The starting design is a 90-residue helical minibinder for a LysR family transcriptional regulator from Burkholderia multivorans.

Target sequence: MATFRCQDLAAYGVVVKHRGFTAAARVLHTSKSALSKRVARLEERLGVRLIERSSRGFRVTAVGAAVATHAEAVIKSAAEAERAAQLLTSEPGRFE

Starting design: SPERRKLERDLRENRERLAELKKEMEKHGVDDGSGLGELVLFTYNHIQYMLAKIKRFIDNGLYDSAERAVGITEKSLNALEVLIEAYAAR

Predicted starting complex, target first:
Amino acid sequence: MATFRCQDLAAYGVVVKHRGFTAAARVLHTSKSALSKRVARLEERLGVRLIERSSRGFRVTAVGAAVATHAEAVIKSAAEAERAAQLLTSEPGRFE
Amino acid sequence: SPERRKLERDLRENRERLAELKKEMEKHGVDDGSGLGELVLFTYNHIQYMLAKIKRFIDNGLYDSAERAVGITEKSLNALEVLIEAYAAR
Repeated sequence: MATFRCQDLAAYGVVVKHRGFTAAARVLHTSKSALSKRVARLEERLGVRLIERSSRGFRVTAVGAAVATHAEAVIKSAAEAERAAQLLTSEPGRFE
Repeated sequence: SPERRKLERDLRENRERLAELKKEMEKHGVDDGSGLGELVLFTYNHIQYMLAKIKRFIDNGLYDSAERAVGITEKSLNALEVLIEAYAAR
């Protein structure tokens, strides 16, 4: 079984996109502490640091930026596949 | 058309870059024995899926979709390279 989940990758991507846990938690309708725990569990499963934590803010590591990029790519590729399927309606003029 | 020809060139270049990264994955023995290894393999497989989608978009004349998928794939290739480097550094 995979040791990571797409939900955790997606949540992490939102944290990076909004440059912090506070704004990301608001967007995801969850608490800052719950979101921080999810990111910490993702880091543990991957065995790498994604975000450098400090009292003055956070910084995304190089690996953390790559993980966020991949999370975004998966989301965008799914949306693009869905859009393309709509454009390729199976029988747009089936009456003739 | 010039648009189709450009997209076919982009697809070929992305395929070549993925093949180079596959060699790096093999060189470093990437496997699913760790969470990072699983992520590298997942990213590689997703890029293969995207390359197949780009070809299908081109074949169906969906050039805007193909162009967007090329952009997504290029970013994923950049990410895969970093993930392989992180794997190798362990």

The binder lays its second and third helices along the target helix that carries Ala66, His70, Ser77 and Glu80. Binder helix 2 also reaches the target's Thr3, Phe4 and Leu46, while the linking loop covers the target's Leu87 and Leu88.

All structures and binding outcomes here are computational, predicted and not measured. Mutations are always in the binder, and each variant is compared with the incumbent, the best design so far.

## Position 65

Ser65, on helix 3, hydrogen-bonds to the target's Glu80. How does Ser65Lys compare?

The calculation disfavors it and cannot place the binder reliably. Lysine could pair with glutamate, but may be too long for a partner this close.

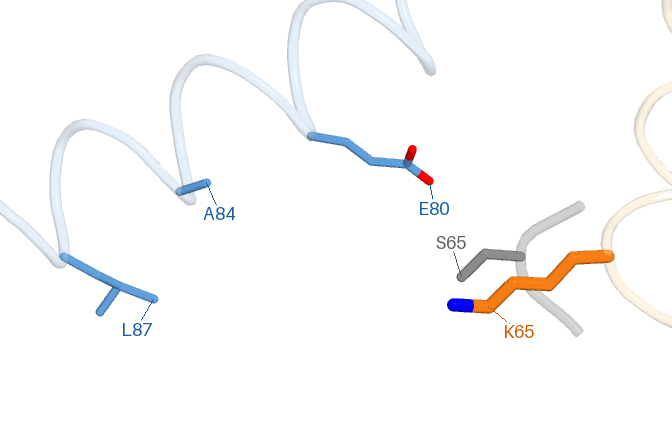
Ser65Lys near the target's Glu80, Ala84 and Leu87, with the old side chain gray, the new one orange and target residues blue. Dashes in these pictures mark polar contacts in a single prediction; the text counts only contacts that most of the models share.

## Position 68

Arg68 forms a salt bridge with the target's Glu80, close to the like charge of its Arg83. What does Arg68Tyr do?

Predicted affinity falls, and the binding mode becomes uncertain. Losing the salt bridge probably outweighs any relief from repulsion.

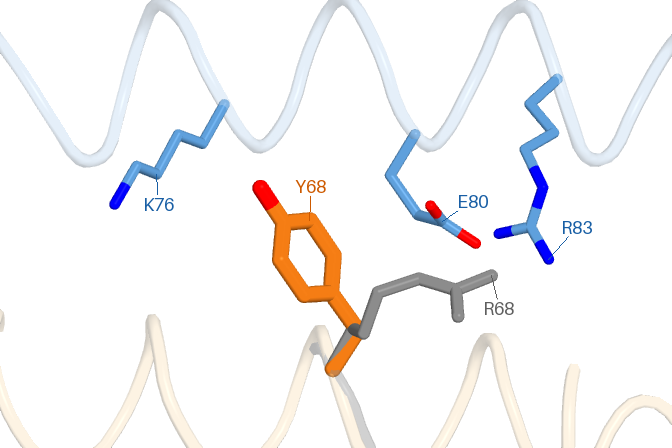
Arg68Tyr with the target's Lys76, Glu80 and Arg83.

## Positions 38 and 50

On helix 2, Glu38 hydrogen-bonds to the target's Thr3, and Met50 rests against its Ser77. What follows from Glu38Gly with Met50Tyr?

This variant comes out far behind in the prediction, with no dependable placement. Glycine removes the hydrogen-bonding side chain and can loosen a helix, while tyrosine may crowd the interface. Either could be responsible.

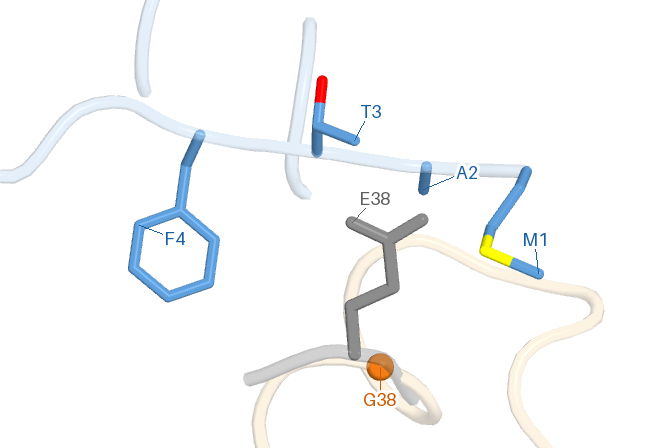
Glu38Gly beside the target's Met1 through Phe4.

## Positions 57 and 72

Phe57 lies against the target's Glu80 and Ala84, and Ile72 against its Ala73 and Lys76. How do Phe57Leu and Ile72Met fare together?

They make a poorer predicted binder, whose position is unclear. Both sites stay hydrophobic, so shape may matter at one or both.

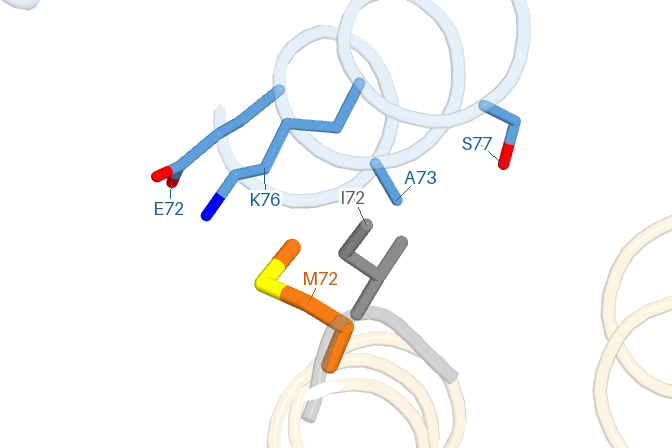
Ile72Met with the target's Glu72, Ala73, Lys76 and Ser77.

## Positions 38 and 39

Next to Glu38 and its bonds with the target's Thr3, Leu39 nestles against the target's Phe4 and Leu46. What about Glu38Tyr with Leu39Val?

The pair is predicted to diminish binding. Tyrosine only grazes the target's Ala2, and valine keeps Leu46 but misses Phe4. Both losses could contribute.

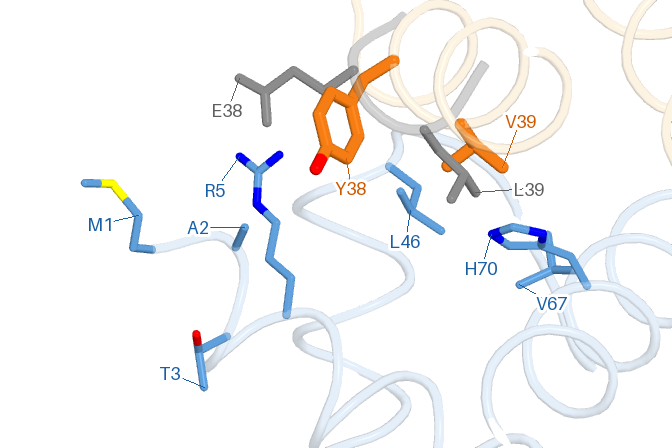
Glu38Tyr and Leu39Val near target residues including Ala2, Thr3 and Leu46.

## Positions 68 and 72

Arg68 pairs with the target's Glu80, and Ile72 covers its Ala73 and Lys76. What happens with Arg68Gln and Ile72Val?

The prediction puts this variant behind. Glutamine finds no lasting partner, and valine hardly reaches isoleucine's former neighbors. The binder's Lys53 picks up a salt bridge to Glu80, but its Met50 and Phe57 lose their packing, suggesting that the shorter side chains let the interface shift.

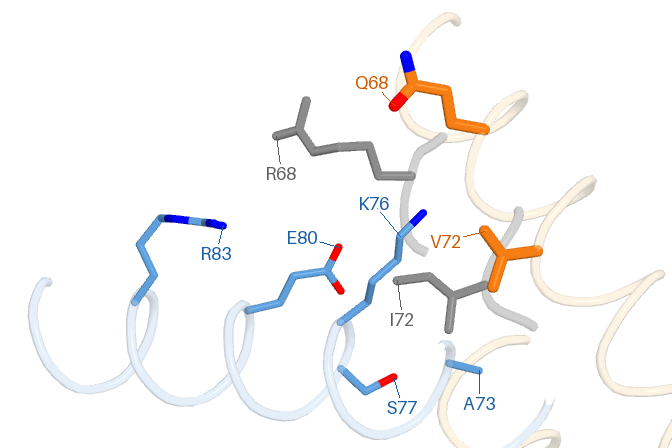
Arg68Gln and Ile72Val with the target's Ala73, Lys76, Ser77, Glu80 and Arg83.

## Position 36

Leu36, early in helix 2, brushes the target's Leu46 and Val48. What is the effect of Leu36Trp?

It is disfavored by the calculation, which settles on no clear arrangement. The large ring may not fit here, although the surroundings are nonpolar.

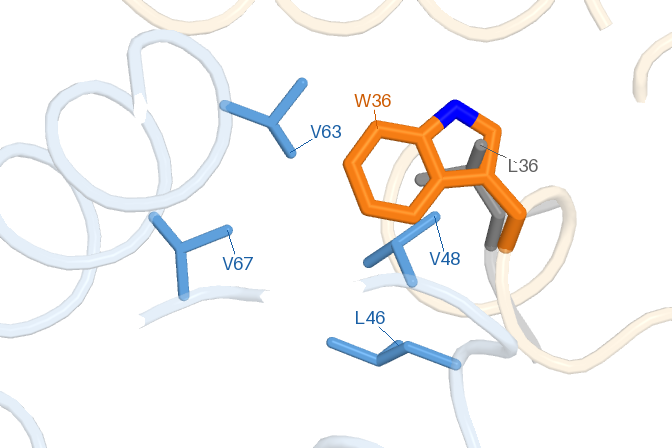
Leu36Trp with the target's Leu46, Val48, Val63 and Val67.

## Position 79

Ala79, on helix 3, sits against the target's Ala66 and Thr69. How does Ala79Lys perform?

Predicted affinity falls sharply, and the modelled complex is unreliable. The helices probably approach too closely to admit a long, charged side chain.

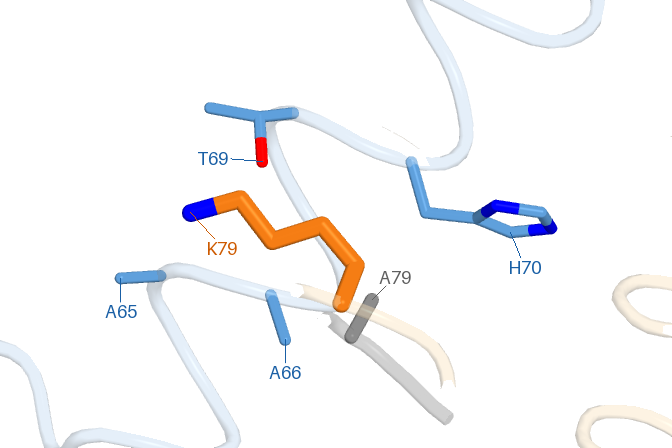
Ala79Lys with the target's Ala65, Ala66, Thr69 and His70.

## Positions 35 and 79

Gly35 lightly touches the target's Phe4, Arg45 and Leu46, while Ala79 meets its Ala66 and Thr69. What comes of Gly35Val with Ala79Pro?

The result is a much poorer predicted binder, with no trustworthy pose. Proline tends to disrupt helices and valine may crowd its neighbors, but their effects cannot be separated.

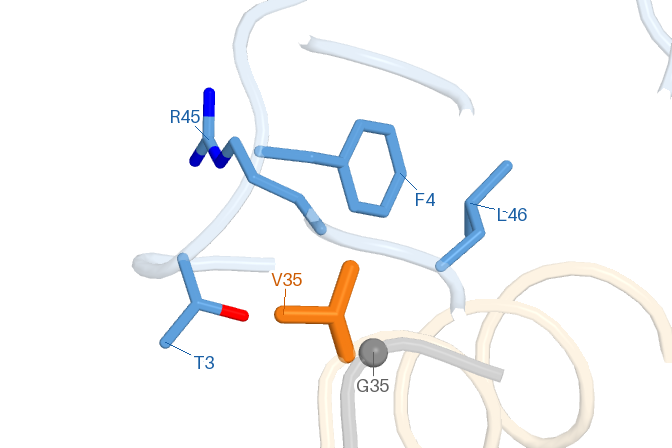
Gly35Val with the target's Thr3, Phe4, Arg45 and Leu46.

## Position 17

Arg17, on helix 1, has no persistent contact with the target. Does Arg17His matter?

The calculation favors it, and it joins the incumbent. Histidine also stays clear of the target, so the contacts do not explain the gain.

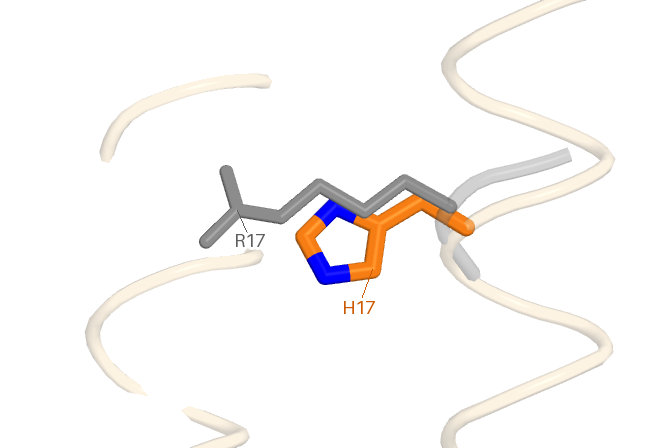
Arg17His, with no target residue near enough to draw.

## Position 83

Leu83, late in helix 3, leans on the target's Ala66. How does Leu83Val compare?

It comes out behind in the prediction. Valine scarcely meets Ala66, although the binder's Leu36 now presses on the target's Val48. Leucine's extra reach seems useful.

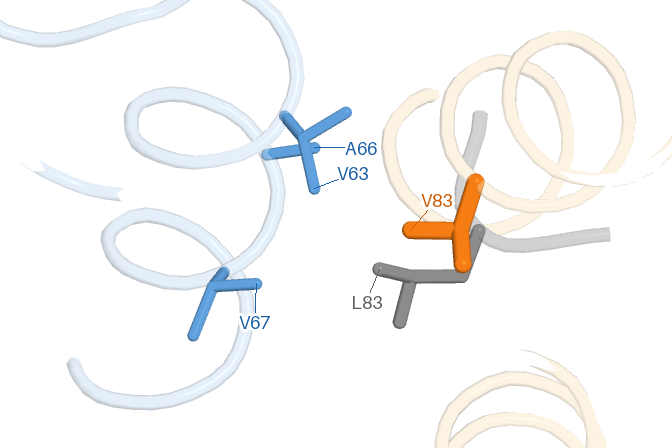
Leu83Val with the target's Val63, Ala66 and Val67.

## Position 43

Thr43, on helix 2, lies against the target's His70. What does Thr43Val do?

It is predicted to boost binding greatly and is carried forward with Arg17His. Valine meets the same histidine, with a methyl in place of threonine's hydroxyl. The likely benefit is keeping the shape without burying a polar group.

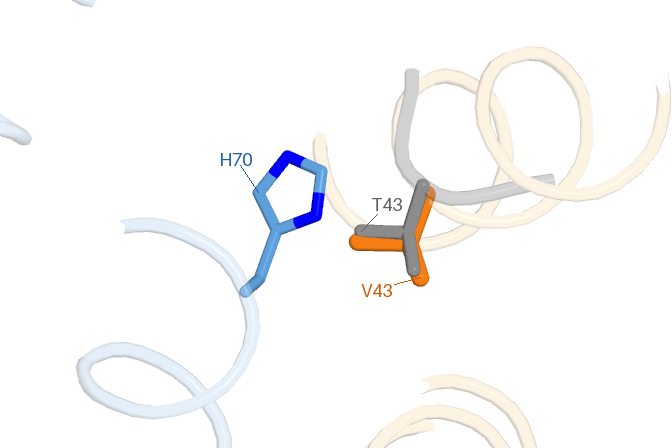
Thr43Val beside the target's His70.

## Positions 43 and 68

Val43 now touches the target's His70, and Arg68 still pairs with its Glu80. How do Val43Ile and Arg68Lys fare?

Predicted affinity falls. Isoleucine keeps His70, but lysine touches Glu80 without a salt bridge and remains near the target's Arg83. On helix 2, Phe42 moves from His70 to the target's Cys6 and Leu9, while His46 and Met50 lose the target's Ser77, whose backbone now bonds to the binder's Lys53. Added bulk, the missing salt bridge or both may be at fault.

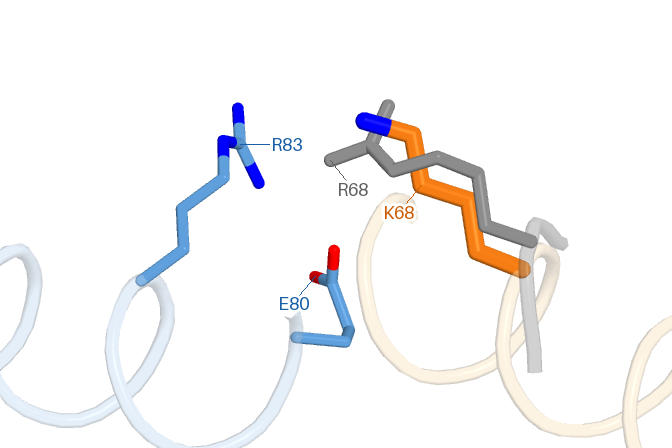
Arg68Lys with the target's Glu80 and Arg83.

## Position 39

Leu39 fits against the target's Phe4 and Leu46. What follows from Leu39Glu?

The calculation strongly disfavors it. Glutamate keeps Leu46 and gains a salt bridge with the target's Arg5, but both it and the binder's Phe42 lose Phe4. An ion pair apparently cannot repay putting charge into this hydrophobic patch.

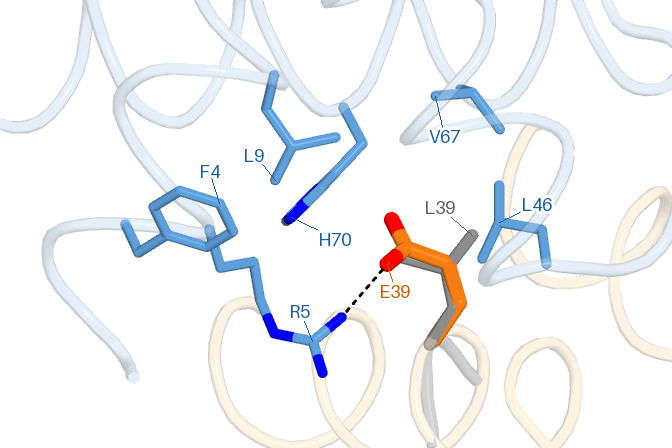
Leu39Glu among target residues including Phe4, Arg5 and Leu46.

## Positions 53 and 69

Lys53, on helix 2, touches the target's Ala81, while Ala69, on helix 3, has no regular target partner. What happens with Lys53Met and Ala69Leu?

This variant comes out ahead in the prediction, and both mutations enter the incumbent. Methionine keeps Ala81 without carrying a charge, and leucine reaches the target's Ser77. Fuller nonpolar packing is a plausible reason, though neither mutation is tested alone.

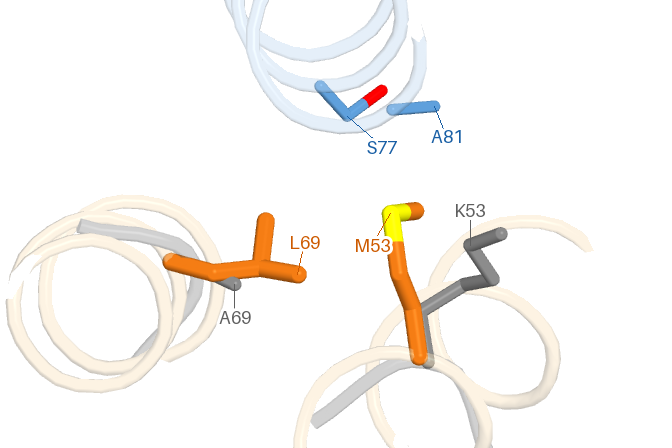
Lys53Met and Ala69Leu with the target's Ser77 and Ala81.

## Positions 43 and 72

Val43 meets the target's His70, and Ile72 spans its Ala73 and Lys76. What about Val43Leu with Ile72Glu?

Together they are predicted to diminish binding. Leucine retains His70, while glutamate forms a salt bridge with Lys76 but gives up Ala73. The binder's Lys75 also comes near the like charge of Lys76. Lost nonpolar cover or extra bulk at 43 could explain the decline.

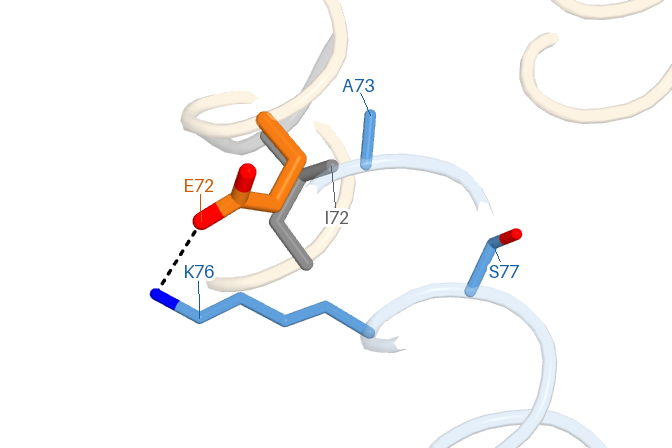
Ile72Glu with the target's Ala73, Lys76 and Ser77.

## Position 39 again

Leu39 still contacts the target's Phe4 and Leu46. How does Leu39Val do alone?

It is a poorer predicted binder. Valine holds Leu46 but loses Phe4, which suggests that this site needs reach as well as hydrophobicity.

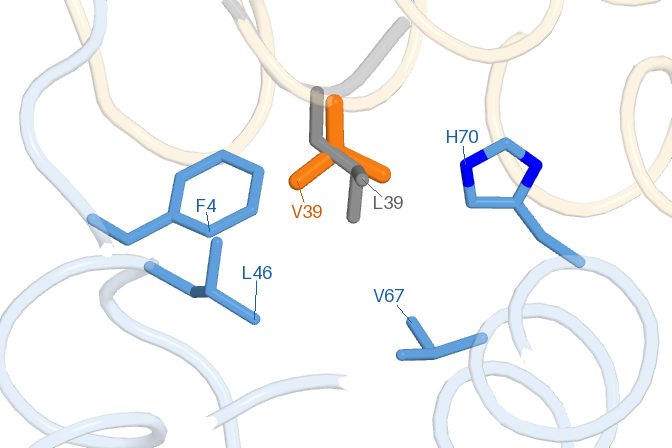
Leu39Val with the target's Phe4, Leu46, Val67 and His70.

## What the target wants

The best design carries Arg17His, Thr43Val, Lys53Met and Ala69Leu. It is a far better predicted binder than the start, and its interface is modelled with confidence.

Final design: SPERRKLERDLRENREHLAELKKEMEKHGVDDGSGLGELVLFVYNHIQYMLAMIKRFIDNGLYDSAERLVGITEKSLNALEVLIEAYAAR

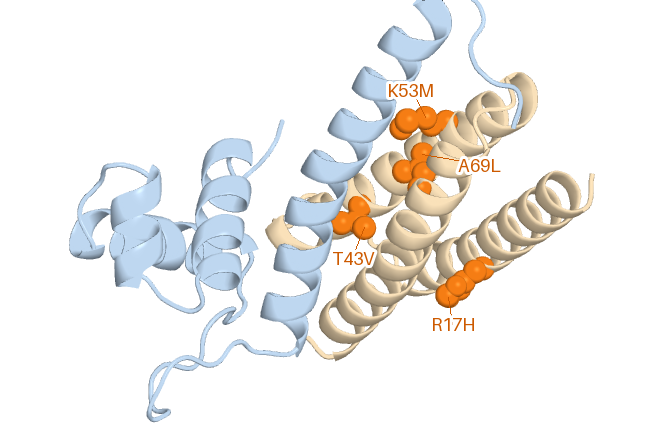
The whole final complex, with the target pale blue, the binder pale orange and the mutated side chains as orange spheres.

The predictions favor a closely fitted, largely nonpolar binder face. That means leucine at 39 for the target's Phe4 and Leu46, valine at 43 for its His70, and small Ala79 with longer Leu83 around its Ala66. Methionine at 53 and leucine at 69 are favored as a pair. Met50, Phe57 and Ile72 add packing, though the evidence for them comes only from paired mutations.

At the target's Glu80, the calculation prefers the binder's Ser65 for a hydrogen bond and Arg68 for a salt bridge. The binder's His46 bonds to the target's Ser77 and its Leu62 covers the target's Leu87 and Leu88, but neither is varied.

The predictions argue against bulk at 36, lysine at 65 or 79, shortening 39 or 83, and trading hydrophobic packing for a new salt bridge.